# Mutating a minibinder against a Gimesia zinc-finger protein

The starting design is a 64-residue, three-helix minibinder modelled against a transcription factor zinc-finger domain-containing protein from Gimesia. All structures and binding effects here come from computation, not experiment.

Target sequence: MFYYIEELCPICRTGLIGFRMCSDNKTIALLCDECGSVWLNFEEISVESALFPESPEYYVEQLQSSLALSTGAKWATKDEIDTAGFTNLIAGESDSISD

Starting design: QKYKNLSKETWKELLKLAKRAAKRPGKKRMFRNIAKILKEAGENVSEEEMRELEDLEKIVDENN

The predicted pose of the binder on its target:
Amino acid sequence: MFYYIEELCPICRTGLIGFRMCSDNKTIALLCDECGSVWLNFEEISVESALFPESPEYYVEQLQSSLALSTGAKWATKDEIDTAGFTNLIAGESDSISD
Amino acid sequence: QKYKNLSKETWKELLKLAKRAAKRPGKKRMFRNIAKILKEAGENVSEEEMRELEDLEKIVDENN
């Protein structure tokens, strides 16, 4: 299960943008569940602001952290989102677990 | 053009995503959406890069 924001991915137009707890177990980034595009500024979800980390680790230099499950990253829990202060951005939740 | 200020680096990253989508069954809509962005931002790229995108579109249309 993961929590997503209201905006649909502007890149692929099919993916949900979820809250991703990075491998540092501290930073939350936004991640499209289909195309893998990433946003760091939750107020600017655009093609121009997207990052495109590469497989297999999905390392983001700006965060010095990775988003792949194999590196310890995961979809953020509700408590983690709330603690980070992003509760108001949650638009819904998905019942399926995805990478 | 809607994306005329898109950086060349970002355009190339989007092309990489489009290429991956073009190879995956069932990702035709993802490919087409990315390709639309690439075409709208194409003023800042070479004719060769734009031709590469057009060739991918033909492949996707023929195989999907």

The binder's opening loop rests against target V47 and E48. Helix 1 gathers around target F52, while helix 2 covers target I11 to T14 and reaches C35. Binder K16 and K27 form salt bridges with target E54 and E34, respectively. Each step mutates the incumbent, the best design so far.

## Step 1

Problem. What do L6Y in the opening loop and E13Q in helix 1 do?

Solution. The pair underperforms in silico. Originally, L6 touches target E48, and E13 lies against target F52, near the like-charged E54. The mutant has no reliable placement, so its contacts cannot explain the result.

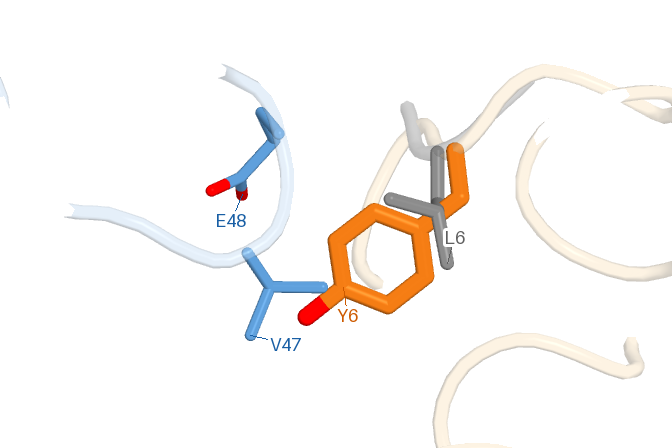
L6Y beside target V47 and E48, with the old side chain gray, the new orange and target residues blue. The close-ups each come from a single predicted structure, whose polar contacts are dashed; the text follows the consensus of the predictions, so the two can differ.

## Step 2

Problem. How do Y3T, E13L and K16Y fare together?

Solution. Predicted affinity decreases sharply, and the binding geometry is uncertain. The mutations remove the Y3 ring from target V47 and E48, make position 13 hydrophobic and eliminate the charge pairing with target E54. Their individual costs are unknown.

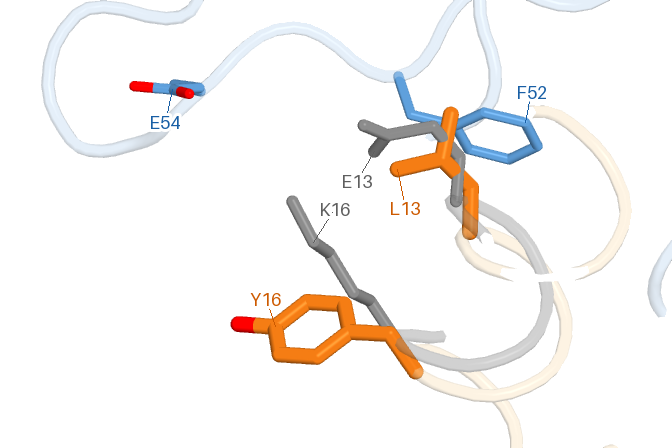
E13L and K16Y with target F52 and E54.

## Step 3

Problem. What follows from K16F in helix 1 and K27N in the next loop?

Solution. This variant ranks lower, with no dependable pose. Neither replacement can keep its lysine's salt bridge, to target E54 or E34, so lost charge complementarity is a plausible cause.

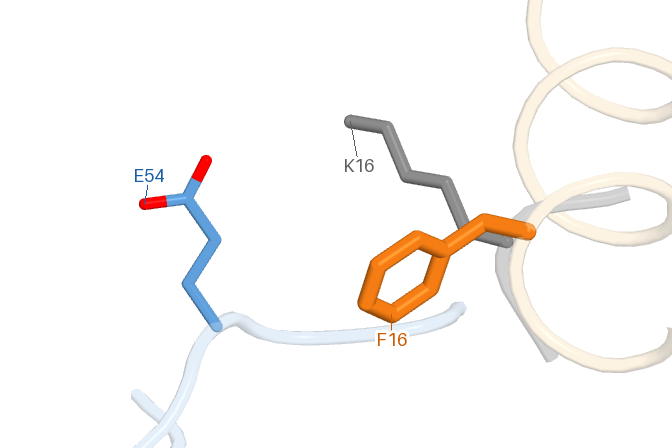
K16F beside target E54.

## Step 4

Problem. How does glutamine serve in T10Q, E13Q and R51Q?

Solution. The modelled interface improves, and this becomes the incumbent. Both helix 1 positions stay against target F52. Q10, longer than threonine, adds a hydrogen bond to the target E48 backbone, while Q13 removes a negative charge near target E54. Position 51, in helix 3, has no lasting contact before or after. Elsewhere, R20 hydrogen-bonds to target Y58 and L6 loosens from target E48. No single mutation can take the credit.

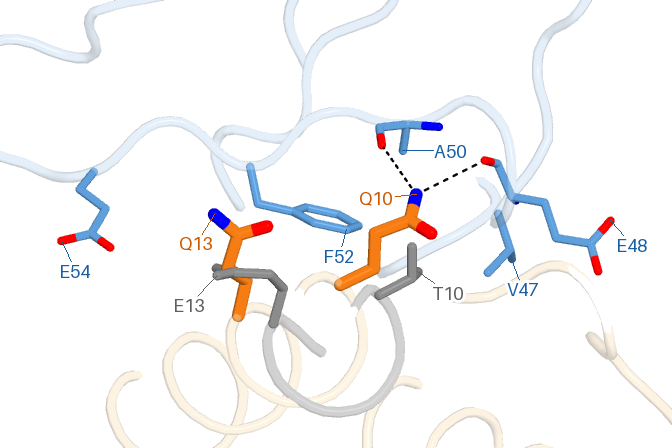
T10Q and E13Q among target V47, E48, A50, F52 and E54.

## Step 5

Problem. What happens when L6Y accompanies K36E and G42S in helix 2?

Solution. The combination is predicted to be deleterious. Where L6 only grazes the target, Y6 contacts target V47 and F52 and hydrogen-bonds to the V47 backbone. E36 gains a salt bridge with target R13, and position 42 stays uninvolved. However, Q10 loses its bond to target E48, which may offset these gains.

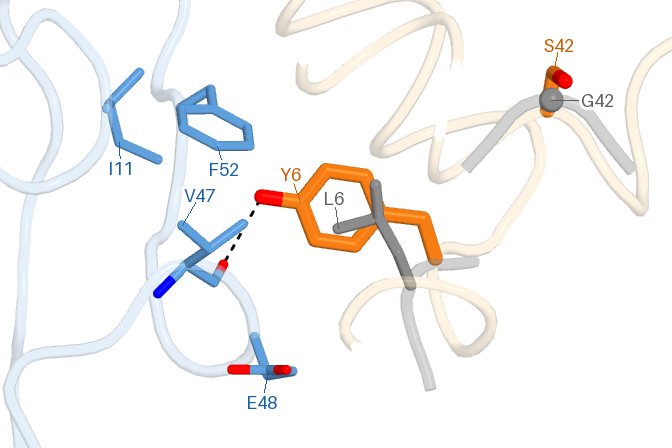
L6Y and G42S with target I11, V47, E48 and F52.

## Step 6

Problem. What does L6Y do alone?

Solution. The modelled interface deteriorates markedly. Y6 again bonds to the target V47 backbone, and touches target V47, E48 and F52. Yet Q10 loses its backbone bond and L14 leaves target I11. Tyrosine apparently makes its contacts at its neighbours' expense.

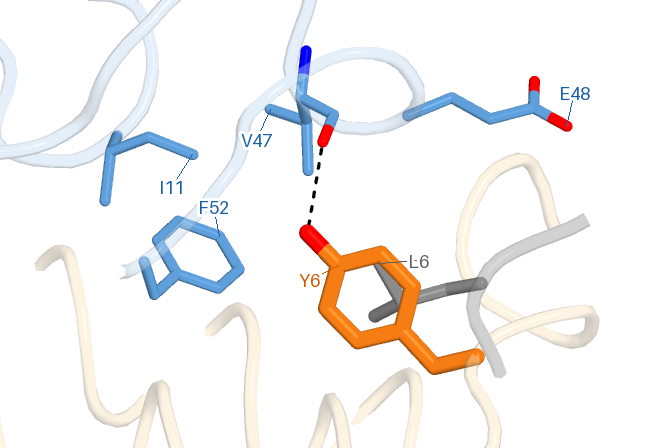
L6Y among target I11, V47, E48 and F52.

## Step 7

Problem. What is the effect of L14G in helix 1?

Solution. The mutant ranks far lower and cannot be placed with confidence. L14 fits against target I11 and F52. Glycine removes that hydrophobic side chain and may also destabilize the helix.

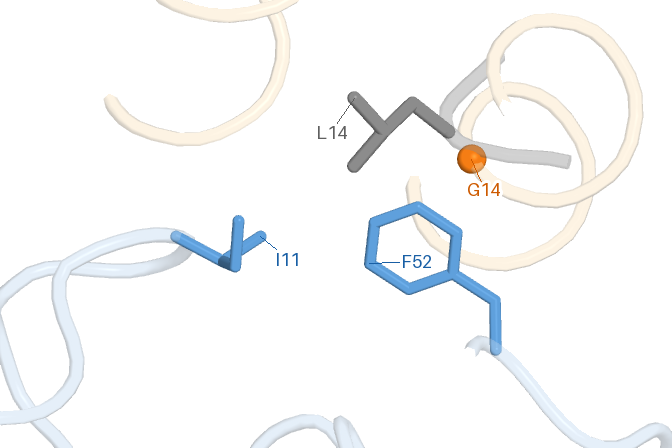
L14G beside target I11 and F52.

## Step 8

Problem. How do Y3F, L14R and K16F compare with the incumbent?

Solution. They underperform badly in silico, leaving the pose unresolved. Y3, beside target V47, loses its hydroxyl, and position 16 loses its charge partnership with target E54. Arginine brings charge to leucine's nonpolar site by target I11 and F52. That looks unsuitable, although its effect is not isolated.

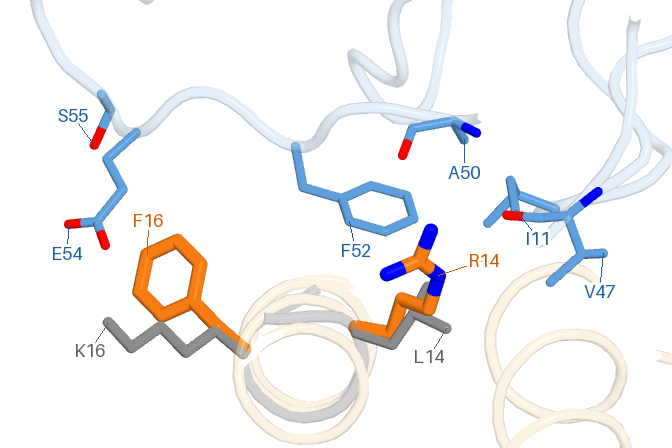
L14R and K16F, laid onto the earlier design's pose, with target I11, V47, A50, F52, E54 and S55.

## Step 9

Problem. What comes of R29V in helix 2 and V45A in the following loop?

Solution. Predicted affinity increases, and both mutations carry forward. Valine keeps arginine's contact with target T14, so a long, charged side chain seems unnecessary there. Position 45 makes no consistent contact either way, and R20 loses its bond to target Y58. These contacts do not explain the gain.

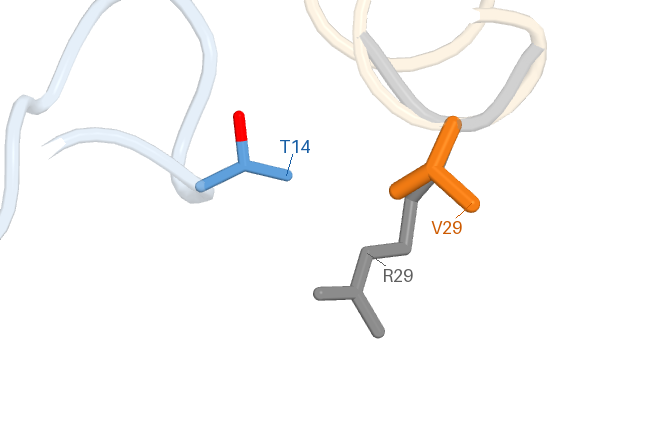
R29V beside target T14.

## Step 10

Problem. How does Q10F change helix 1's fit?

Solution. It is predicted to be neutral, so Q10 stays. Glutamine now bonds to the backbone of target E48 and A50 while touching F52. Phenylalanine gives up those bonds and lies against target V47 and F52, while binder K4 and N5 lose their backbone bonds with target E48. Hydrophobic contact may roughly repay the polar losses.

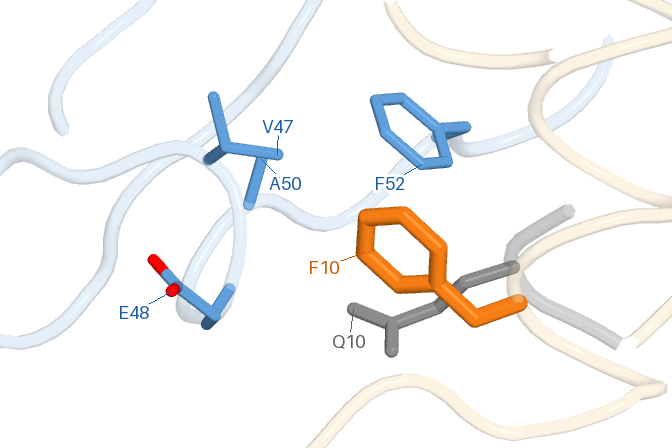
Q10F among target V47, E48, A50 and F52.

## Step 11

Problem. What results from L6F together with N33Q in helix 2?

Solution. The pair outperforms the incumbent in silico and replaces it. F6 settles against target V47 and F52, a nonpolar patch that leucine hardly reaches. Q33 still touches target C12 and R13 but lacks asparagine's bond to the C12 backbone. L14 and I34 also lose target I11, and V29 loses target T14. The new ring contact plausibly outweighs these losses.

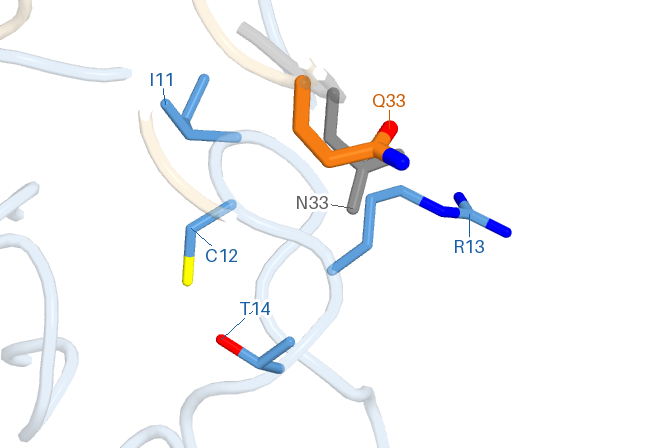
N33Q beside target I11, C12, R13 and T14.

## Step 12

Problem. How do K16Y and L17M in helix 1 perform?

Solution. Predicted affinity is essentially unchanged, and the incumbent stays. Y16 touches target E54 without lysine's salt bridge, and K27 loses its own bridge to target E34. Flexible M17 retains leucine's contact with target C35 and adds F52, perhaps compensating.

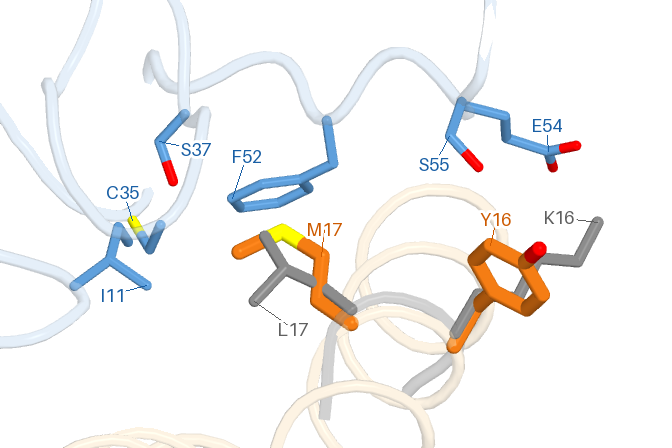
L17M and K16Y with target I11, C35, S37, F52, E54 and S55.

## Step 13

Problem. What does the reversion Q33N do?

Solution. It is predicted to be beneficial and is kept. Still against target C12 and R13, N33 restores the C12 backbone bond, and I34 regains target I11. The shorter amide seems to fit better. This incumbent differs from step 9's only by L6F, so phenylalanine is favored in its own right.

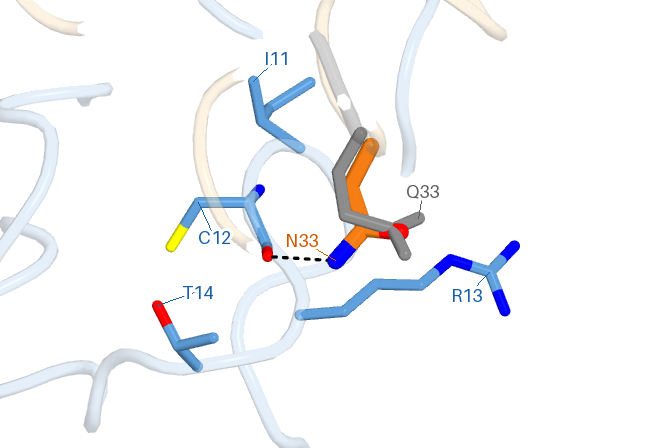
Q33N beside target I11, C12, R13 and T14.

## Step 14

Problem. What do Q1P at the N-terminus and E43P in helix 2 do?

Solution. The design ranks lower. Neither position engages the target steadily, before or after, so contacts offer no explanation. Proline may disturb the end of helix 2.

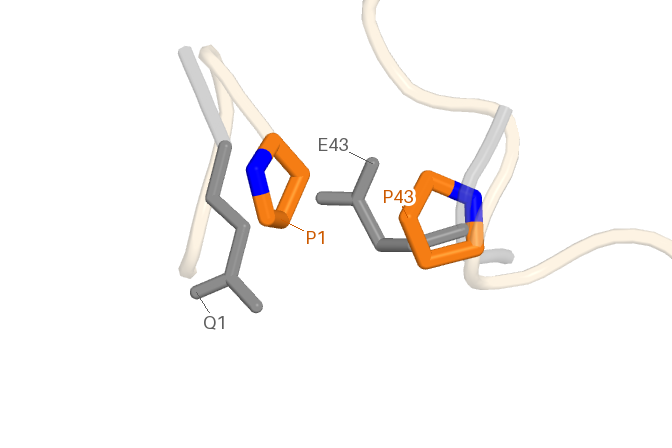
Q1P and E43P, with no target residue close enough to draw.

## Step 15

Problem. What happens when F6Y adds a hydroxyl to the ring?

Solution. Predicted affinity decreases. The ring keeps target V47 but trades F52 for E48, while Q10 loses target F52 and its bond to the A50 backbone. As in steps 5 and 6, tyrosine appears to disrupt Q10.

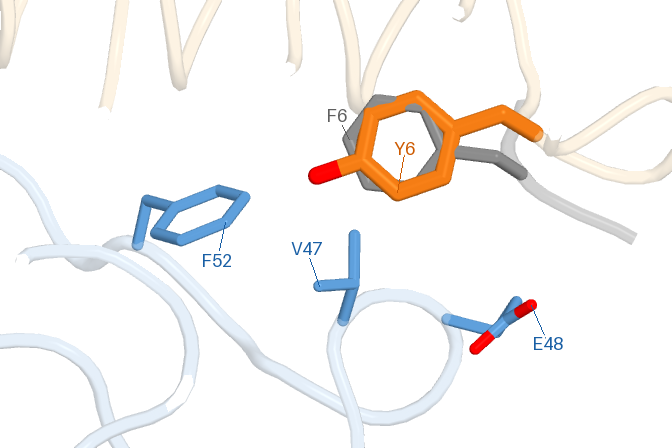
F6Y among target V47, E48 and F52.

## Step 16

Problem. How does E43P fare with E62A in helix 3?

Solution. The modelled interface deteriorates, although F6 gains contact with target E48. Both mutated positions remain without lasting target contacts. Proline at 43 is shared with step 14, suggesting a backbone cost, but it is never tested alone.

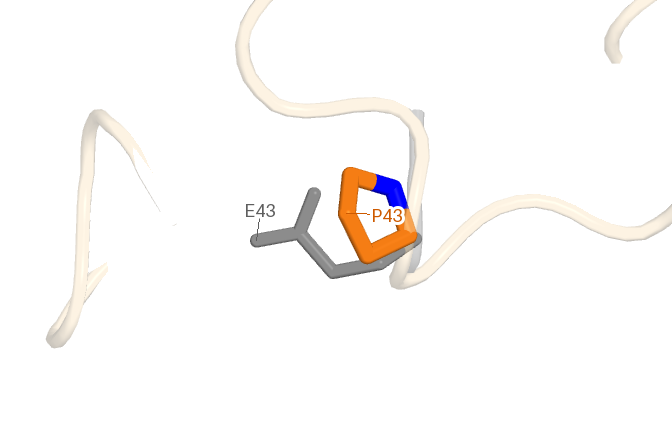
E43P, with no target residue near enough to show.

## The final design

The best design comes from step 13 and carries L6F, T10Q, E13Q, R29V, V45A and R51Q. In silico it far outperforms the start, with a confidently predicted interface.

Final design: QKYKNFSKEQWKQLLKLAKRAAKRPGKKVMFRNIAKILKEAGENASEEEMQELEDLEKIVDENN

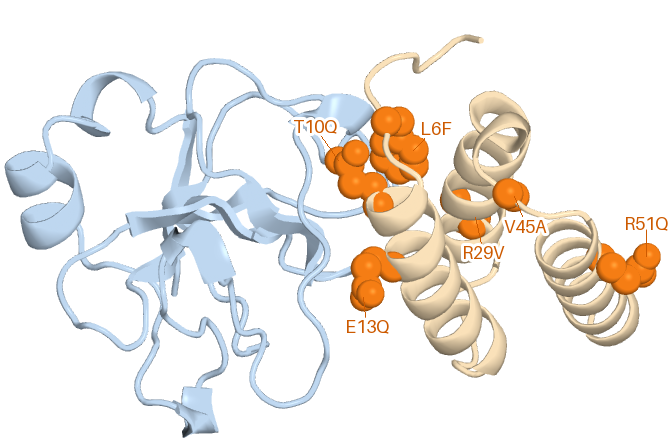
The final complex, with the target pale blue, the binder pale orange and side chains differing from the start as orange spheres.

## What this target wants

The predictions favor nonpolar cover for target F52, V47 and I11: phenylalanine at binder position 6 and leucine at 14, supported by Y3, I34 and I37. Hydrophobic L17 and M30 cover target C35, though M30, I34 and I37 are never varied.

They also favor amides that reach the target's backbone, especially N33 at target C12. Q10 bonds to target E48 and A50, although phenylalanine does about as well there. Neutral Q13 hydrogen-bonds to target E54. K16 and K27 complement target E54 and E34, but step 12 suggests those bridges are replaceable.

The predictions argue against tyrosine at 6, glycine at 14 and glutamine at 33. Arginine at 14 and proline at 43 are also suspect, on evidence from combined mutations only.